User: The target is a DUF2835 family protein from Piscirickettsia.

Target sequence: MPTTRFYLNLSYEQVMRYYQGQAEIVYVQDIYGRRVQFPANLLRQLVNRQGVYGLFEIEYSVDGKCIAVKKITP

Starting nanobody, numbered sequentially along the chain: QVQLVESGGGLVQVGGSLRLSCVVSGSIFSTSEIGWYRQAPGKRREMVADIINEDVIVYAGSVKGRFTISRDNAKKTSYLQMNNVKPEDTGVYYCRLIDSGSYWGQGTQVTVSS

This is the structural model for those sequences.
């Protein structure tokens, strides 16, 4: 399964504003400089009181759909 | 103080393209969140696209793959490239700057005709 990694640096307020609004798609630049996307509702699963910060890994199916996302703990 | 001026709106045929611009003054801009919203007659103002920070951009599902938001920090300008426009894209388009406060432009009308 293809995977890639990207950093997120979002405050709690930023996540809640766009998760609750009309945002459906999040675009990020991965560690290789490529643009990747994932459903915005995943931010709710990742958010804590500080927001969403750190390095994350996303797994895609062969047809490019997001399968899973997780935070990478050092 | 902080002023946002949208331009580039007008009449566009279904399937056509327009590029909107938002010039910001009175702000540093480069550290601010900048986004585009739209309001159709009788509807609430809705988010279209937003550059949350330099690594993260969000889009509404209704414009996925058709619109692209960008910014030029040297010109303190945000752009919204609208491609393959549809009748439901008709409305007044506003830019919004968020830093310590929230600021709106006056809006620019986009009308999609068949």

Expert: All structures and binding effects here are predictions, not measurements, and may be mistaken.

User: Could V58F give the binder a tighter hold on the target?

Expert: No, the predicted hold stays similar. V58, in the binder's CDR2, rests against target Y18, A23 and V26. Phenylalanine keeps these contacts and reaches target L10 and L43, but binder N53 loses its hydrogen bond to the target's N9 backbone. Gains and losses may cancel, and the starting design remains the parent sequence.

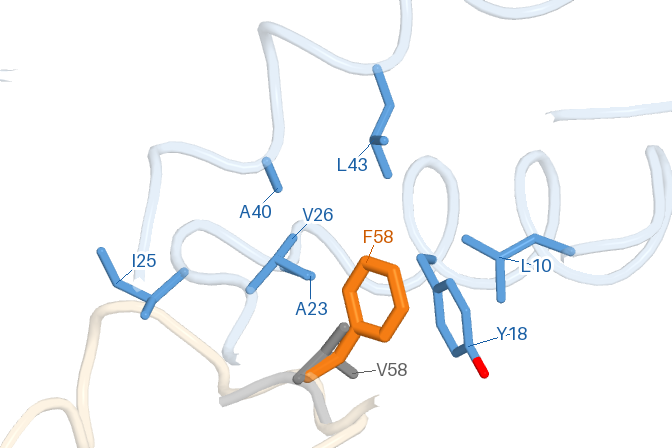
V58F near target L10, Y18, A23, V26 and L43, with the old side chain gray, the new one orange and target residues blue. In every panel, a dashed line is a polar contact in that particular model; a bond that most other predictions lack is treated as absent in the text.

User: Does the E33S/Y59R variant retain less affinity than the parent sequence?

Expert: Yes, it is predicted to retain less. Binder E33, in CDR1, forms a salt bridge with target R17, while Y59, in CDR2, lies against target Y27. The substitutions remove both the acid and the ring, but the variant has no reliable pose, and their effects cannot be separated.

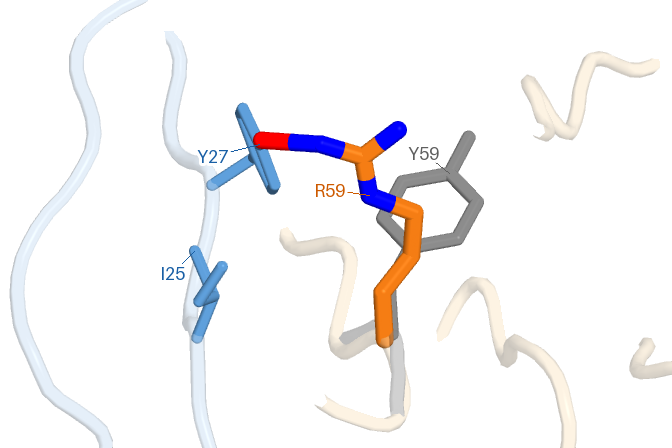
Y59R beside target I25 and Y27.

User: Which direction does the affinity move with V58Y?

Expert: Downward, in the prediction. The variant cannot be placed confidently on the target. Since phenylalanine is tolerated here, the added hydroxyl may be the difficulty: it would be costly to bury in the largely nonpolar patch that valine occupies.

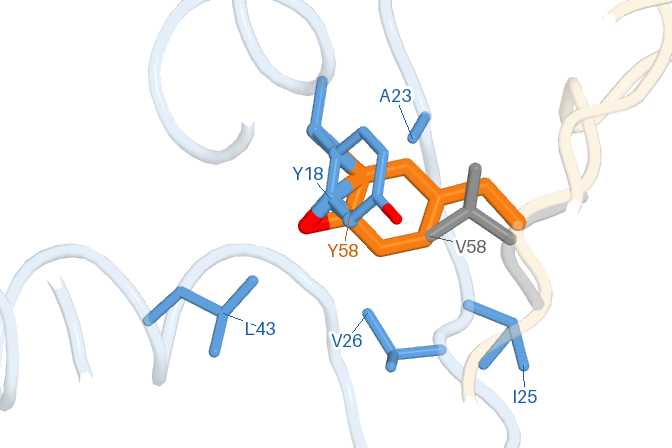
V58Y near target Y18, A23 and V26.

User: Would D50E make the binder better?

Expert: Probably not; predicted binding looks unchanged. D50, in CDR2, has no consistent partner on the target. The longer glutamate touches and hydrogen-bonds to target Y18, and binder M47 picks up target Q22. These contacts bring no clear benefit, so the parent sequence keeps D50.

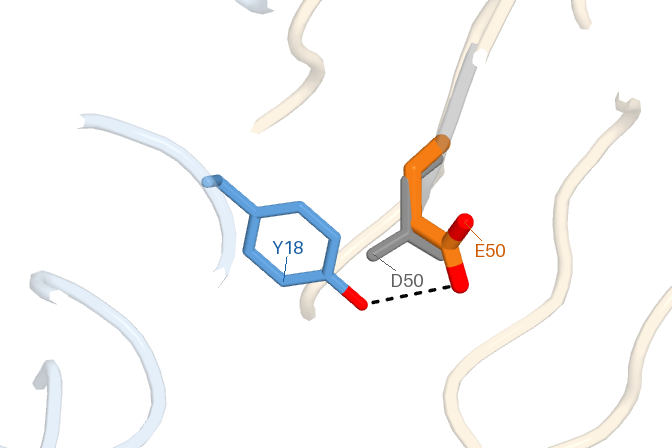
D50E beside target Y18.

User: Does the E33Y variant lose affinity?

Expert: Yes, a great deal of predicted affinity is lost. Tyrosine cannot replace glutamate's salt bridge to R17 on the target's helix, and no dependable pose emerges. This substitution stands alone, so it suggests that the acid at 33 is an anchor.

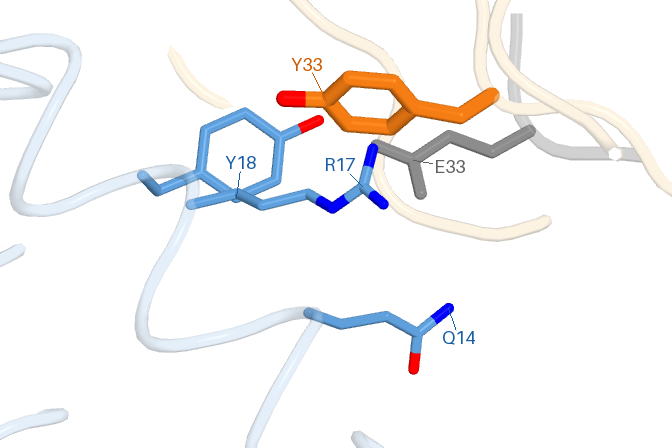
E33Y near target Q14, R17 and Y18.

User: Could E33V/D50M give the binder a tighter hold?

Expert: No, the modelled hold is much looser. Both binder acids become nonpolar, and the pose is uncertain. Losing the salt bridge to target R17 could be enough to explain this, so the result says little about methionine itself.

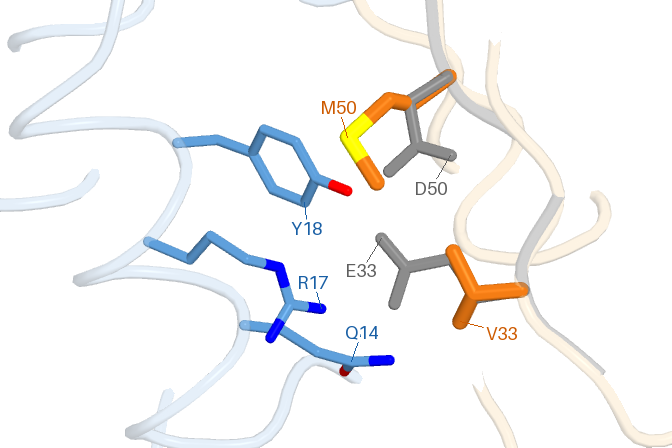
E33V/D50M laid onto the earlier design's pose, near target Q14, R17 and Y18.

User: Does the I57T/I98F variant retain less affinity than the parent sequence?

Expert: No, it is predicted to hold more. In CDR2, threonine preserves the backbone hydrogen bond from position 57 to target Y27. In CDR3, I98 only grazes target R17, whereas F98 settles against it. Aromatic rings pair well with arginine, which could explain the gain, though neither substitution is tested alone. Both enter the parent sequence.

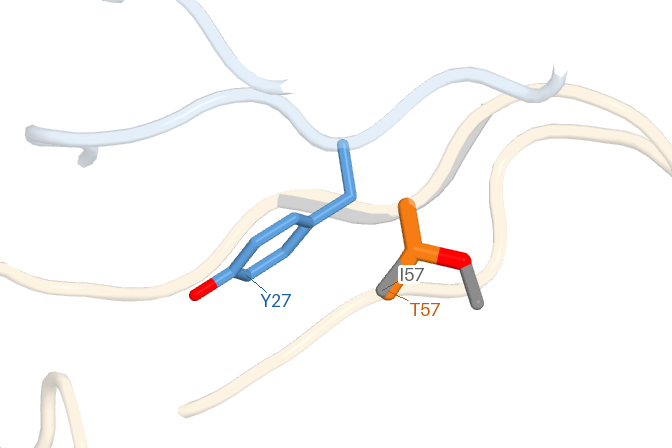
I57T beside target Y27.

User: Which direction does the affinity move with I52V?

Expert: Sharply upward, by prediction. I52, in CDR2, touches target L10, Q14 and Y18, and valine gives up Q14. Binder V56 also loses target L10, but the framework gains contacts: M47 meets target G21, K64 meets target E24, and G61 forms a backbone hydrogen bond with target Q22. The smaller side chain may let the whole binder seat more comfortably. I52V is carried forward.

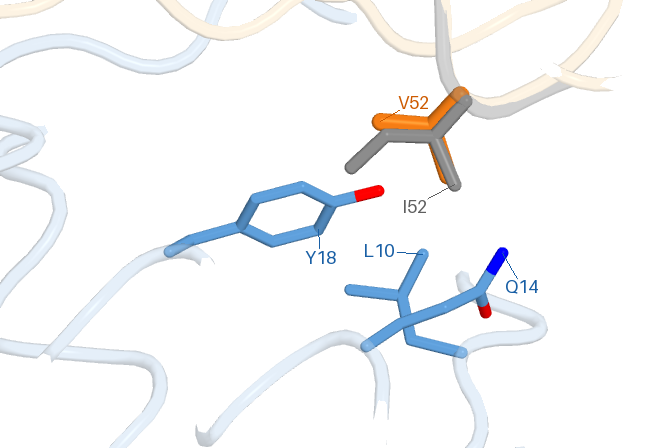
I52V near target L10, Q14 and Y18.

User: Would Y59R make the binder better?

Expert: Probably not; predicted binding looks far worse. Binder Y59 pairs its backbone with target E24 and I25 and lays its ring against I25 and Y27. Arginine keeps the backbone pairing and still touches Y27, even hydrogen-bonding to it, but loses the side-chain contact with I25. The hydrogen bonds from binder D50 to target Y18 and binder G61 to target Q22 also disappear. A flexible, charged chain seems a poor substitute for a ring on this strand.

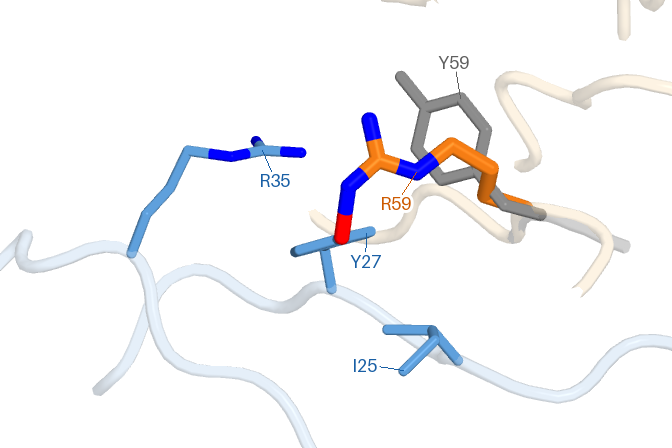
Y59R near target I25, Y27 and R35.

User: Does the V58I/F98V variant lose affinity?

Expert: Yes, the computed loss is large. Isoleucine at 58 keeps target Y18 and V26 and adds A23, while valine at 98 loses steady contact with the target. Removing the ring from target R17 is the likelier cause, although crowding at 58 cannot be excluded.

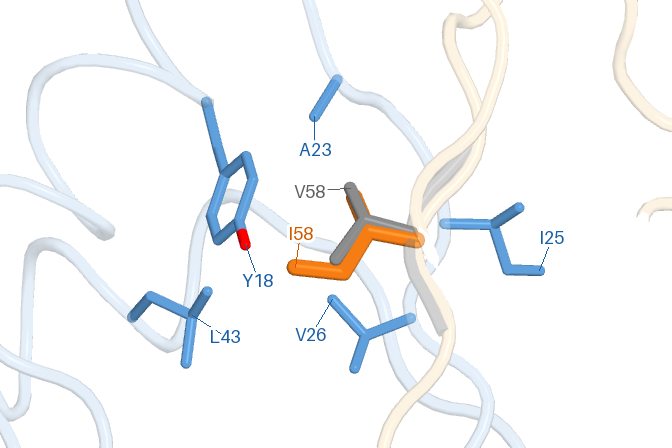
V58I near target Y18, A23 and V26.

User: Could T57L give the binder a tighter hold?

Expert: Yes, a tighter hold is predicted. Binder T57 engages target Y27 through its backbone. Leucine retains that hydrogen bond and also lies against Y27. The added nonpolar contact plausibly outweighs binder V52 slipping away from target Y18, and L57 joins the parent sequence.

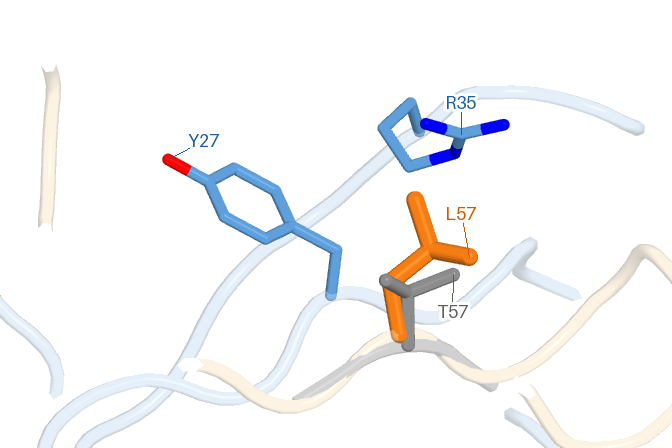
T57L near target Y27 and R35.

User: Does the L57I/Y59G/F98Y variant retain less affinity than the parent sequence?

Expert: Yes, it is expected to retain far less. Binder I57 still touches target Y27, and Y98 stays against target R17 while adding a hydrogen bond to it. G59 keeps its backbone pairing but has no side chain to cover target I25 and Y27. That is the main suspect, though the substitutions are not separated. Binder D50 also trades target Y18 for R17, and binder G61 loses its bond to target Q22.

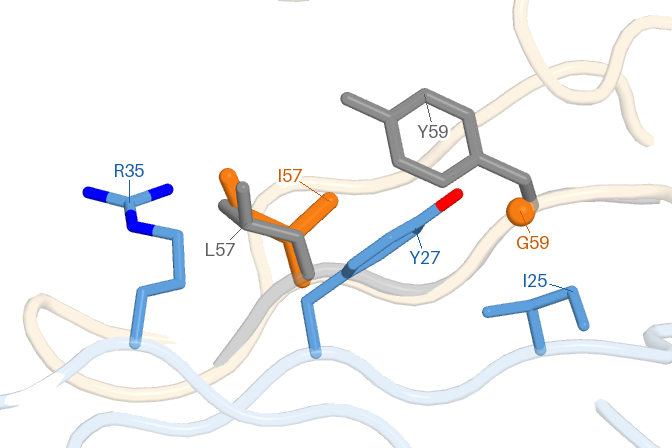
Y59G and L57I near target I25, Y27 and R35.

User: Which direction does the affinity move with E33Q/D50Y/F98Y?

Expert: Steeply downward, according to the prediction. In the parent sequence, E33 hydrogen-bonds to target Q14 and Y18 besides pairing with R17, D50 bonds to Y18, and F98 rests on R17. The variant has no trustworthy pose. Glutamine has glutamate's shape without its charge, so the result fits a need for an acid at 33, but either tyrosine could contribute.

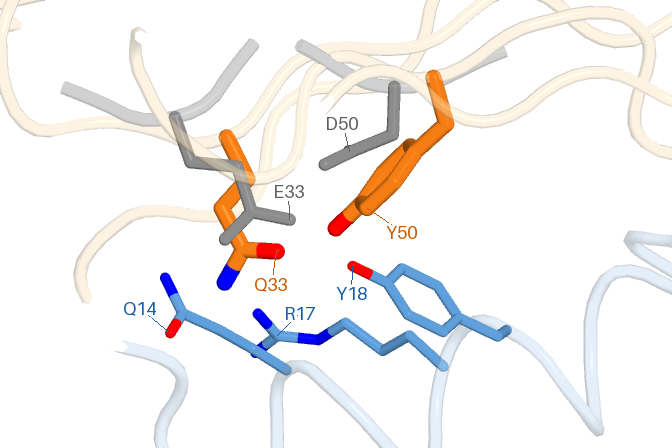
E33Q and D50Y near target Q14, R17 and Y18.

User: Would Y59S make the binder better?

Expert: Probably not; it looks much worse in the model. Serine preserves the backbone bonds to target E24 and I25 but loses the ring's contacts with I25 and Y27. Binder V58 also shifts from target V26 toward A23. With no other substitution present, this suggests that backbone pairing at 59 is not enough.

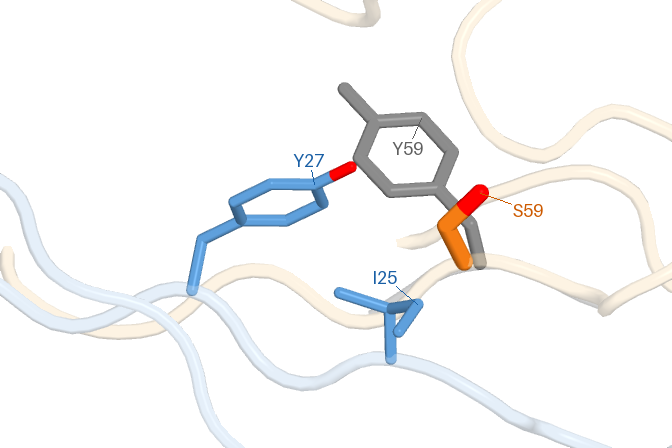
Y59S beside target I25 and Y27.

User: Does the D50E/V56L/Y59F variant lose affinity?

Expert: No, it gains predicted affinity. Binder E50 gives up aspartate's hydrogen bond to target Y18, still touches that ring, and forms a salt bridge with R17. In CDR2, V56 touches only target V28, whereas L56 also reaches L10 and V26. F59 keeps tyrosine's contacts, suggesting the hydroxyl is dispensable. D50E alone made little difference in an earlier background, so fuller packing at 56 is a plausible contributor, but credit cannot be assigned. All three are carried forward.

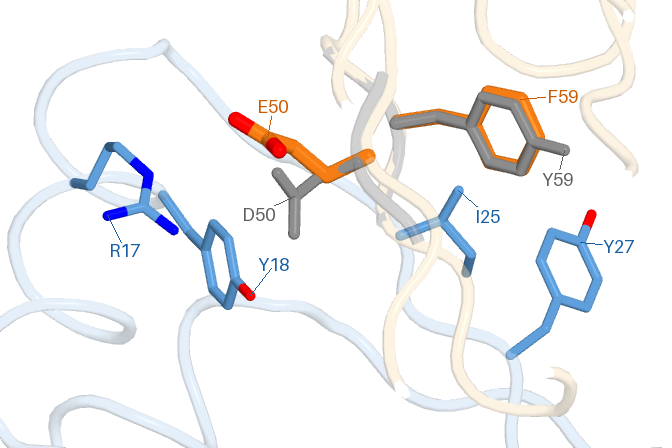
Y59F and D50E near target R17, Y18, I25 and Y27.

User: Could D55T/L56F give the binder a tighter hold?

Expert: No, the computed hold stays similar. Binder F56 keeps leucine's contacts and adds target L8. Next door in CDR2, T55 still touches target Q29 but lacks the backbone hydrogen bond that D55 makes with it. The effects may offset each other, and the parent sequence is unchanged.

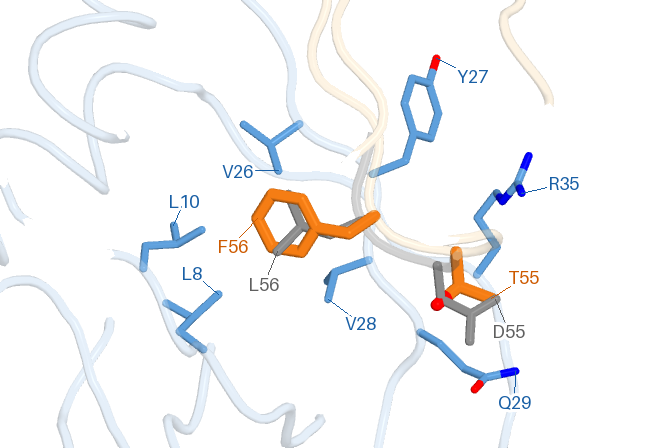
L56F and D55T near target L8, L10, V26, V28 and Q29.

User: Which design is best overall?

Expert: The one carrying D50E/I52V/V56L/I57L/Y59F/I98F. It is predicted to bind far better than the start, with a confidently modelled interface.

Final sequence: QVQLVESGGGLVQVGGSLRLSCVVSGSIFSTSEIGWYRQAPGKRREMVAEIVNEDLLVFAGSVKGRFTISRDNAKKTSYLQMNNVKPEDTGVYYCRLFDSGSYWGQGTQVTVSS

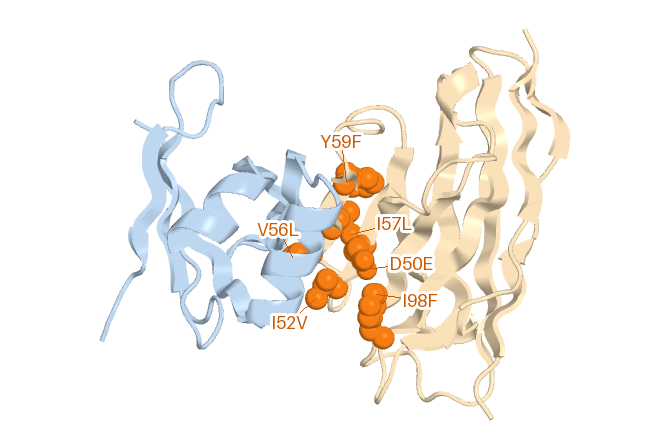
The final complex, with the target pale blue, the binder pale orange and side chains that differ from the start as orange spheres.

User: What does this target want from a binder?

Expert: The predictions favor a binder that grips both a helix and a strand. At the helix, target R17 is met by the binder's acids E33 and E50 and by the F98 ring. E33, which also hydrogen-bonds to target Q14 and Y18, has the strongest support: every design replacing it fares worse.

Along the target's strand from E24 to Q29, binder positions 55, 57 and 59 supply backbone hydrogen bonds, and nonpolar side chains appear to secure the pairing. The favored choices are leucine at 56 against target L10, V26 and V28, leucine at 57 against Y27, and an aromatic ring at 59 across I25 and Y27. Valine is preferred to isoleucine at 52 and suffices at 58. Framework residues M47, G61 and K64 extend the contact around target G21 to I25.

The predictions argue against removing the charge at 33, placing a small or charged residue at 59, or putting tyrosine at 58, and less certainly against shrinking 98. Extra contacts alone, as with V58F, do not guarantee stronger predicted binding.